# Tuning a nanobody against ribosomal protein uL29c

The target is large ribosomal subunit protein uL29c from Phaeophyceae: MSLPKIDEITMLTQGELEDEILNVKKELFRLRLRRGTKQSFKSHQIKHSKHRLAQLLMIKNSQK

The starting nanobody, numbered sequentially along its chain, is: QVQLQESGGGSVQAGGSLKLSCAASGRTSGIRTMGWFRQAPGQDREFVATIRRNGVTMYADSVKGRFTISRDNAKNTGYLQMNSLKPEDTAVYYCAARPFYIGFGPDEIDYWGQGTQVTVSS

Predicted structure:
């Protein structure tokens, strides 16, 4: 599984960055809910999404 | 639950043009990025182009200047205009979509179409 390059994140507009942060947070919530309900689940998806969120927040903080 | 349906594929002589369409249905309001991949026989699926909900585009080097991606958000439909087609453009073209702005590798795609055949003869 490949992670996005930091260049892709820095090319987002401010609105896109905020929307993406919210959307990744929603995805983390959905993945955690699936784990608790014993539905189909791939554990690396949570790790990937946490990393994506950290990258997005890092860029958000550096731009403001 | 998003379904993607491609159309517009077919056969054309080199130098010709085709326009592919991808109609999205289901929970389409969450789609942030739409795009196209293609796969020739015996090859891996290859990125062609992407378009974000706000119209920002990215193209593979092999198609820049010849292909144009667009989307109609009101119709939940994406388009790929393919001009100056070459025999090496022959492939099954797949529509792809995801609910995120970044990350459009083939292993990151959330929704795929069934594919439409494009054949370019010399």
């Amino acid at each position: 599984m490949s992670l996005p390059k930091i260049d892709e994140i820095t090319m987002l507009t401010q609105g896109e960055l905020e929307d993406e942060i919210l959307n990744v947070k929603k995805e983390l919530f959905r993945l955690r809910l699936r784990r608790g309900t014993k539905q189909s689940f791939k554990s690396h998806q949570i790790k990937h999404s946490k990393h994506r969120l950290a990258q997005l927040l890092m860029i958000k903080n550096s731009q403001k | 639950q998003v379904q993607l349906q491609e159309s517009g594929g077919g056969s054309v002589q080199a130098g010709g043009s085709l326009k592919l369409s991808c109609a999205a249905s289901g929970r389409t309001s969450g789609i942030r990025t739409m795009g196209w991949f293609r796969q020739a026989p015996g090859q891996d699926r290859e990125f062609v182009a992407t378009i974000r909900r706000n119209g920002v585009t990215m193209y593979a080097d092999s198609v820049k200047g010849r292909f144009t991606i667009s989307r109609d958000n009101a119709k939940n439909t994406g388009y790929l205009q393919m001009n100056s087609l070459k025999p090496e453009d022959t492939a099954v073209y797949y529509c792809a979509a995801r609910p995120f702005y970044i990350g459009f590798g083939p292993d990151e795609i959330d929704y795929w179409g069934q594919g439409t055949q494009v054949t370019v003869s010399s």

All structures and changes in binding here are predictions, not measurements.

## D107P

Is the D107P variant predicted to bind more strongly or more weakly? More weakly. Asp107, in the binder's CDR3, only grazes the target's Met1 and Ser2, yet proline leaves the complex without a reliable pose. Its rigid ring may distort the loop. The starting design remains the running best.

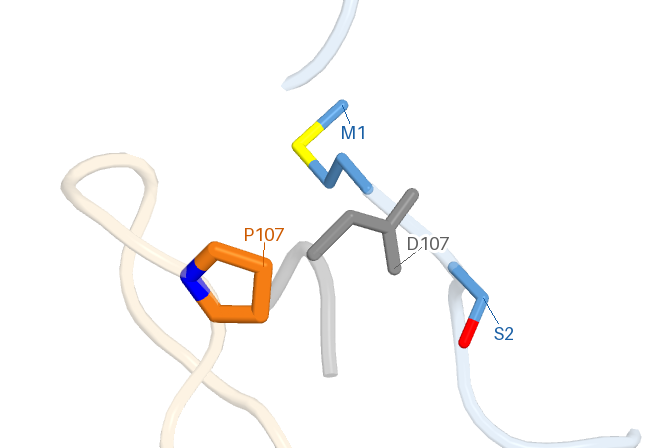
D107P beside target Met1 and Ser2, with the old side chain gray, the new one orange and target residues blue. The close-ups each come from a single predicted structure, whose polar contacts are dashed; the discussion ignores those that don't recur across predictions.

## N54S/P99K

Would the N54S/P99K variant be preferred over the running best? Yes, it is predicted to bind better. In CDR2, Ser54 hydrogen-bonds to target Glu16 as asparagine did. In CDR3, Lys99 keeps proline's backbone hydrogen bond to target Asn23. These unchanged contacts do not explain the gain, and neither mutation can be credited alone. Both are carried forward.

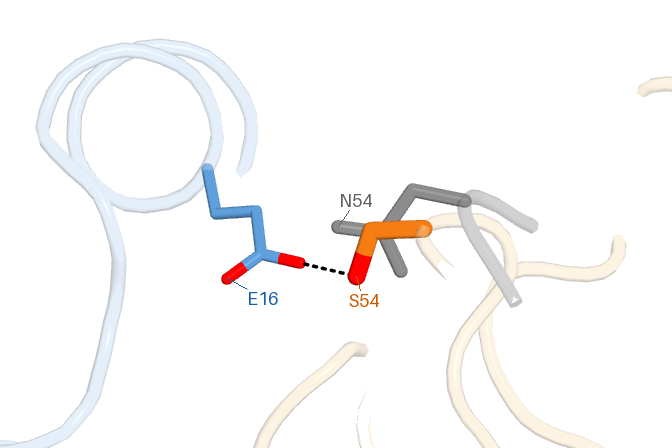
N54S beside target Glu16.

## K99I/F104S

Is K99I/F104S expected to be harmful or helpful? Very harmful, apparently. Lys99 bonds to target Asn23 through its backbone, while Phe104 has no consistent target contact. With both replaced, no dependable pose emerges. Either mutation might unsettle CDR3, and neither is kept.

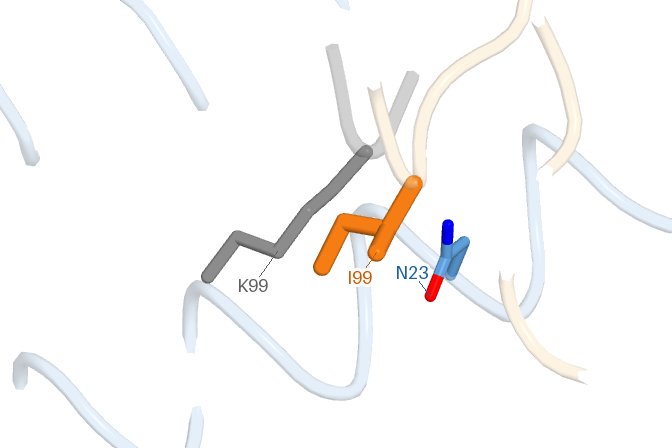
K99I beside target Asn23.

## Y101T

Would the Y101T variant be expected to bind more weakly than the running best, or more strongly? Probably neither; they are roughly equal. CDR3's Tyr101 lies against target Leu12, Glu16, Asp19 and Glu20, hydrogen-bonding to Asp19 and, through the backbone, Glu20. Threonine retains only the Leu12 contact and the backbone bond.

The binder's Ile102 gains packing against Glu20, which may compensate, though its Lys99 comes near the like-charged target Arg30. Tyrosine stays.

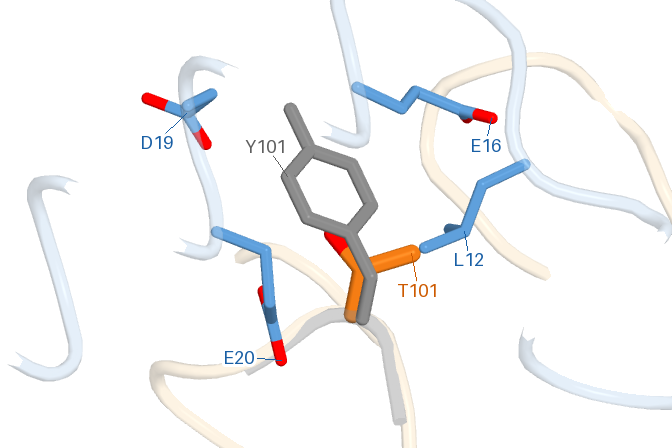
Y101T with target Leu12, Glu16, Asp19 and Glu20.

## R52Y

Does R52Y rate as positive, negative or null for predicted affinity? Null, most likely. The binder's Arg52, in CDR2, forms a salt bridge with target Glu16 and a hydrogen bond to the backbone of Glu8. Tyrosine instead rests against Leu12, perhaps offsetting the lost polar bonds with hydrophobic contact. Arginine remains in the running best.

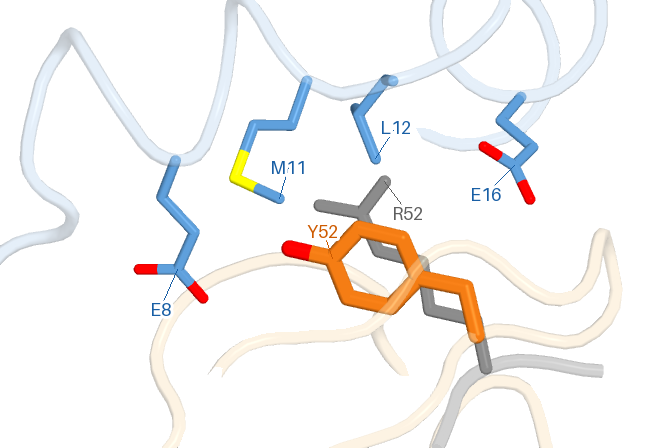
R52Y with target Glu8, Met11, Leu12 and Glu16.

## G105D

Does G105D make the binder less effective in the model? No, more effective. Gly105 in CDR3 has no lasting contact with the target, whereas aspartate forms a salt bridge with target Lys5. This added charge pair is the likely source of the gain, and G105D joins the running best.

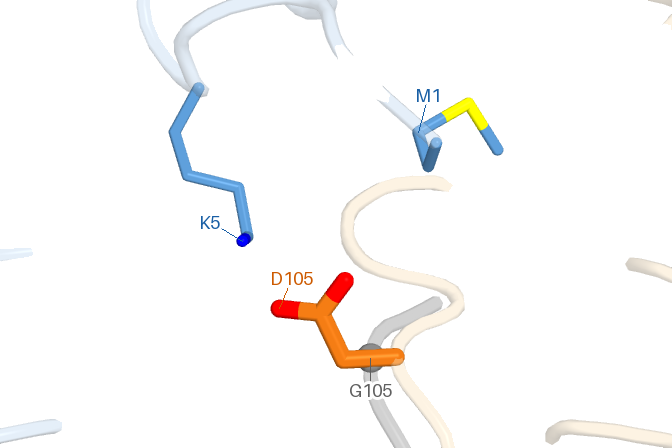
G105D near target Met1 and Lys5.

## D105P

Which word fits the D105P variant's predicted binding, stronger or weaker? Weaker, by a wide margin. Proline gives up the salt bridge to target Lys5 and sits against Ser2, while the binder's Ile102 picks up target Pro4. These contacts apparently cannot replace the charge pair, and proline may also strain the loop. Asp105 stays.

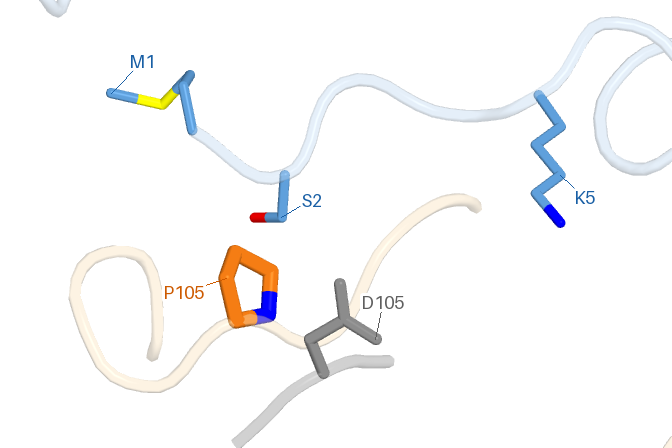
D105P near target Met1, Ser2 and Lys5.

## D105W

Would the D105W variant be preferred for engaging the target? No, the running best is predicted to bind better. Tryptophan leans on target Lys5 but cannot form aspartate's salt bridge. With glycine, proline and tryptophan all trailing aspartate, negative charge seems to be what this position rewards.

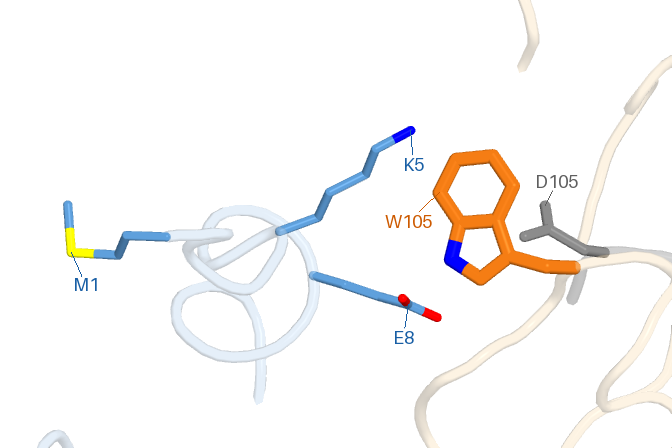
D105W near target Met1, Lys5 and Glu8.

## K99T/I102H

Is K99T/I102H harmful or helpful to modelled binding? Very harmful, it appears. Thr99 preserves the backbone bond to target Asn23. Ile102, in CDR3, nestles among the target's Glu8, Ile9, Leu12, Glu20 and Arg52. Histidine adds hydrogen bonds to the last two but loses the first three.

Although the binder's Arg98 is no longer close to the like-charged target Arg52, the lost hydrophobic packing plausibly matters more. The two mutations cannot be judged separately, and both are dropped.

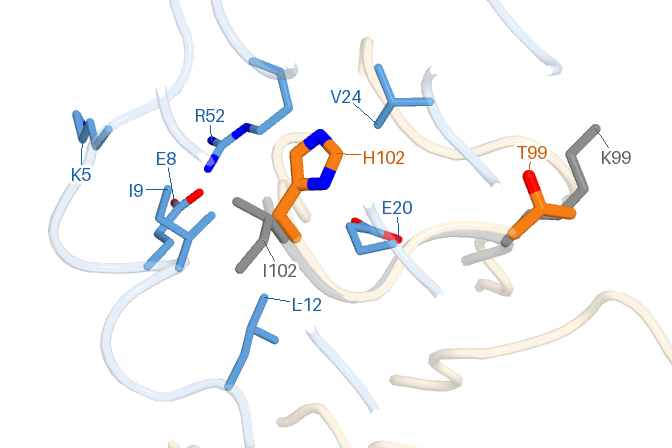
I102H and K99T with target Lys5, Glu8, Ile9, Leu12, Glu20, Val24 and Arg52.

## F100Y

Should the F100Y variant bind more weakly than the running best, or more strongly? Much more weakly, the prediction says. CDR3's Phe100 covers target Glu20, Asn23, Val24 and Glu27, and tyrosine loses Glu27.

Elsewhere, binder Val56 and Met58 gain contacts with target Met11 and Glu8, respectively, and binder Ile102 trades target Ile9 for Pro4. The added hydroxyl may fit poorly and shift the whole binder. Phenylalanine is retained.

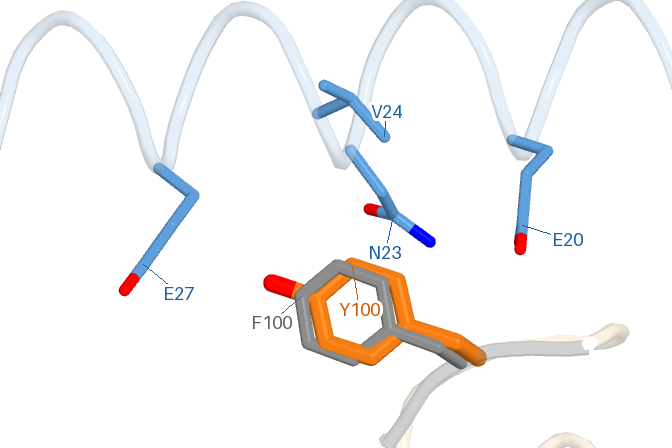
F100Y with target Glu20, Asn23, Val24 and Glu27.

## E108Y

For computed affinity, is E108Y positive, negative or null? Strongly negative, most likely. Glu108 in CDR3 merely brushes target Lys5. Tyrosine settles against target His48 instead, and the binder's Asp105 loses its salt bridge to Lys5. Glutamate, which stays, may help hold the loop's acidic stretch beside that lysine.

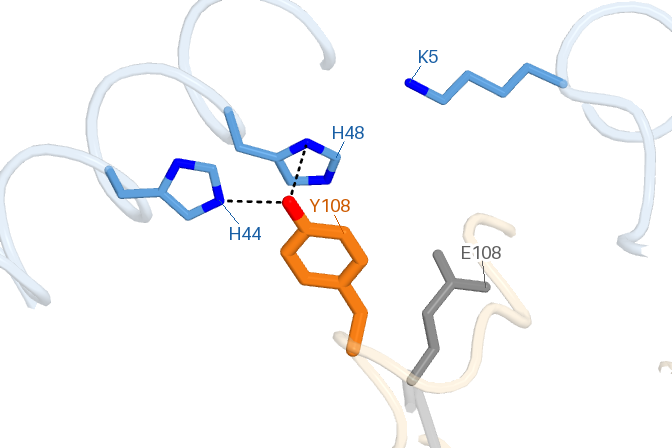
E108Y with target Lys5, His44 and His48.

## Y101W

Does Y101W render the binder less effective at binding the target? Yes, it is predicted to be far less effective. Tryptophan reproduces tyrosine's contacts, but two salt bridges disappear: binder Arg52 to target Glu16, and binder Asp105 to target Lys5. The larger ring may nudge the partners out of alignment. Tyr101 remains.

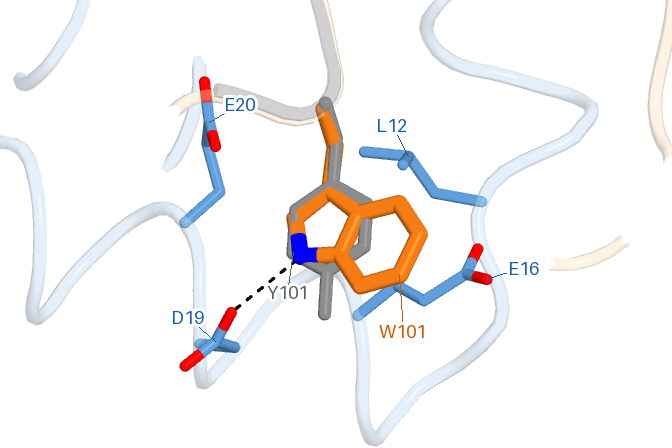
Y101W with target Leu12, Glu16, Asp19 and Glu20.

## Y101F

Is stronger or weaker the word for the Y101F variant's expected binding? Far weaker. Phenylalanine lacks the hydroxyl for tyrosine's hydrogen bond to target Asp19, and the variant has no trustworthy pose. A wholly nonpolar ring may suit this acidic patch poorly. Yet threonine lost that bond without penalty in an earlier design, so the bond alone is not the explanation. The mutation is discarded.

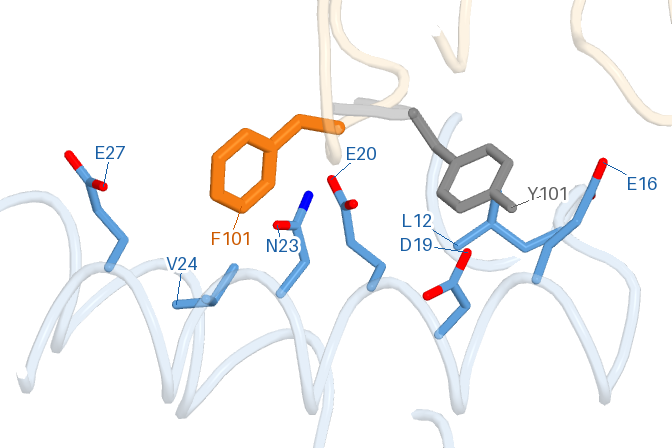
Y101F, laid onto the earlier design's pose, with target Leu12, Glu16, Asp19, Glu20, Asn23, Val24 and Glu27.

## E108D

Would the E108D variant be chosen over the running best? No, it is predicted to bind far worse. Aspartate keeps the charge but is shorter, skimming target Met1 instead of Lys5. Binder Asp105 again loses its salt bridge, and binder Gly103 loses its backbone hydrogen bond to target Glu8. Glutamate's reach seems to matter along with its charge, and it stays.

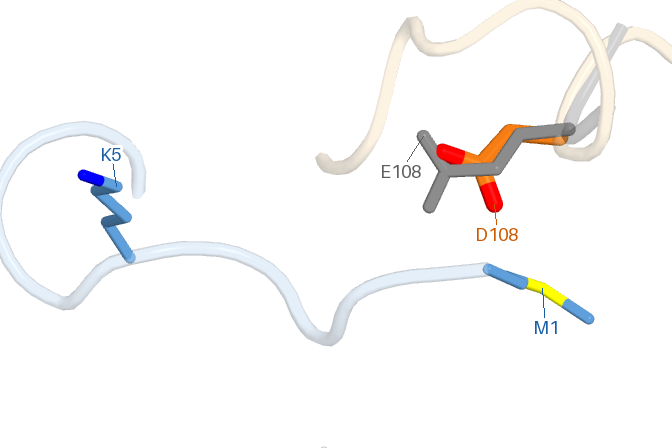
E108D near target Met1 and Lys5.

## Y101N

Is Y101N predicted to harm or help? To harm, apparently. Asparagine hydrogen-bonds to target Asp19 and Glu20 and keeps the backbone bond, but gives up all of tyrosine's packing. That includes Leu12, which threonine still touched, suggesting that polar bonds alone are insufficient here. The running best keeps tyrosine.

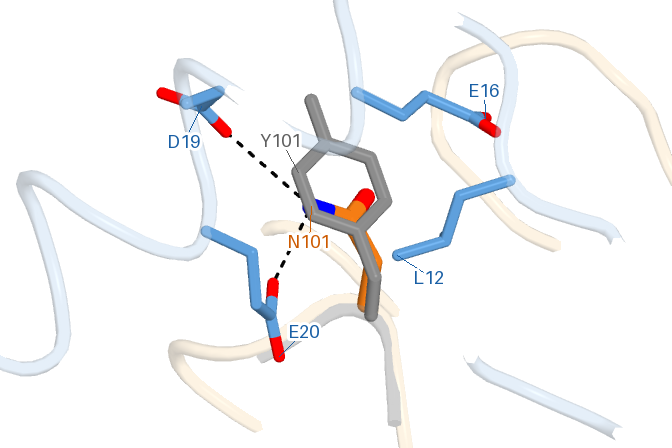
Y101N with target Leu12, Glu16, Asp19 and Glu20.

## I102F

Would the I102F variant bind more weakly or more strongly in the model? Much more weakly, most likely. Phenylalanine still touches the target's Glu20 and Arg52 but loses Glu8, Ile9, Leu12 and the backbone bond to Glu20. Binder Gly103 also loses its bond to Glu8.

As with histidine, relieving the repulsion between binder Arg98 and target Arg52 does not rescue the variant. This site seems to suit a branched aliphatic side chain better than a flat ring, and isoleucine stays.

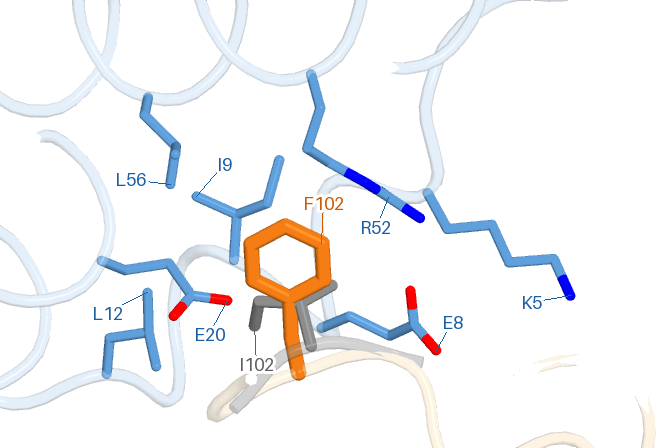
I102F with target Lys5, Glu8, Ile9, Leu12, Glu20, Arg52 and Leu56.

## R52K

How does R52K rate for predicted affinity: positive, negative or null? Positive, most likely. In the running best, the binder's Arg52 touches target Leu12 and forms a salt bridge with Glu16. Lysine pairs with Glu8 instead.

Around it, binder Arg53 gains a salt bridge to target Asp19, Ser54 a backbone hydrogen bond to Glu16, and Met58 a contact with Glu8. Since tyrosine matched arginine without any charge, the benefit probably comes from a better seating of CDR2 as a whole. R52K is carried forward.

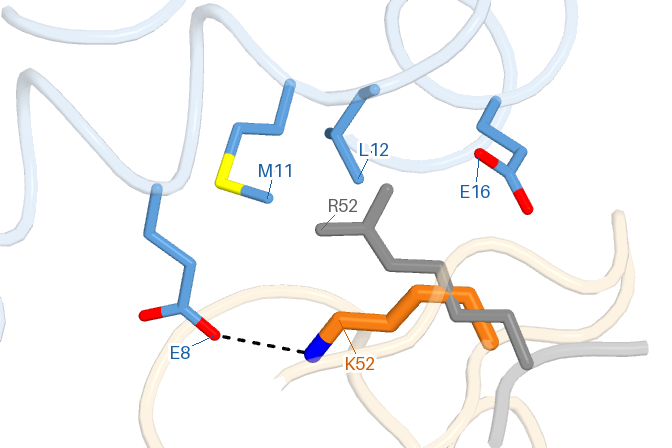
R52K with target Glu8, Met11, Leu12 and Glu16.

## What this target wants from a binder

The overall best design carries R52K/N54S/P99K/G105D. It has a confidently modelled interface and is predicted to bind far better than the starting nanobody.

Its sequence is: QVQLQESGGGSVQAGGSLKLSCAASGRTSGIRTMGWFRQAPGQDREFVATIKRSGVTMYADSVKGRFTISRDNAKNTGYLQMNSLKPEDTAVYYCAARKFYIGFDPDEIDYWGQGTQVTVSS

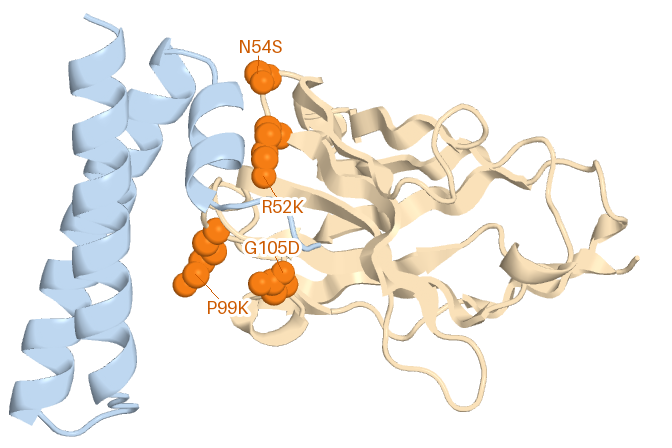
The final complex, with the target pale blue, the binder pale orange and side chains that differ from the start as orange spheres.

The predictions favor a CDR3 core that fits closely against the target's helices: Phe100 over Asn23, Val24 and Glu27, Tyr101 across Leu12 and the acidic Glu16, Asp19 and Glu20, and Ile102 against Ile9 and Leu12. Threonine is the only tested substitute that holds level at 101.

Around this core, they favor complementary charges. The binder's Asp105 and Glu108 both pair with target Lys5 in the final model, its Lys52 pairs with Glu8, and its Arg32 and Arg53 pair with Asp19. Binder Ser54 and Lys99, beneficial as a pair, hydrogen-bond to target Glu16 and Asn23, respectively.

The predictions disfavor proline at 105 or 107, rings at 102, and losing the acid at 105 or replacing the glutamate at 108. Even conservative swaps such as F100Y, Y101F, Y101W and E108D are expected to be costly, so a similar side chain is no guarantee of a similar fit.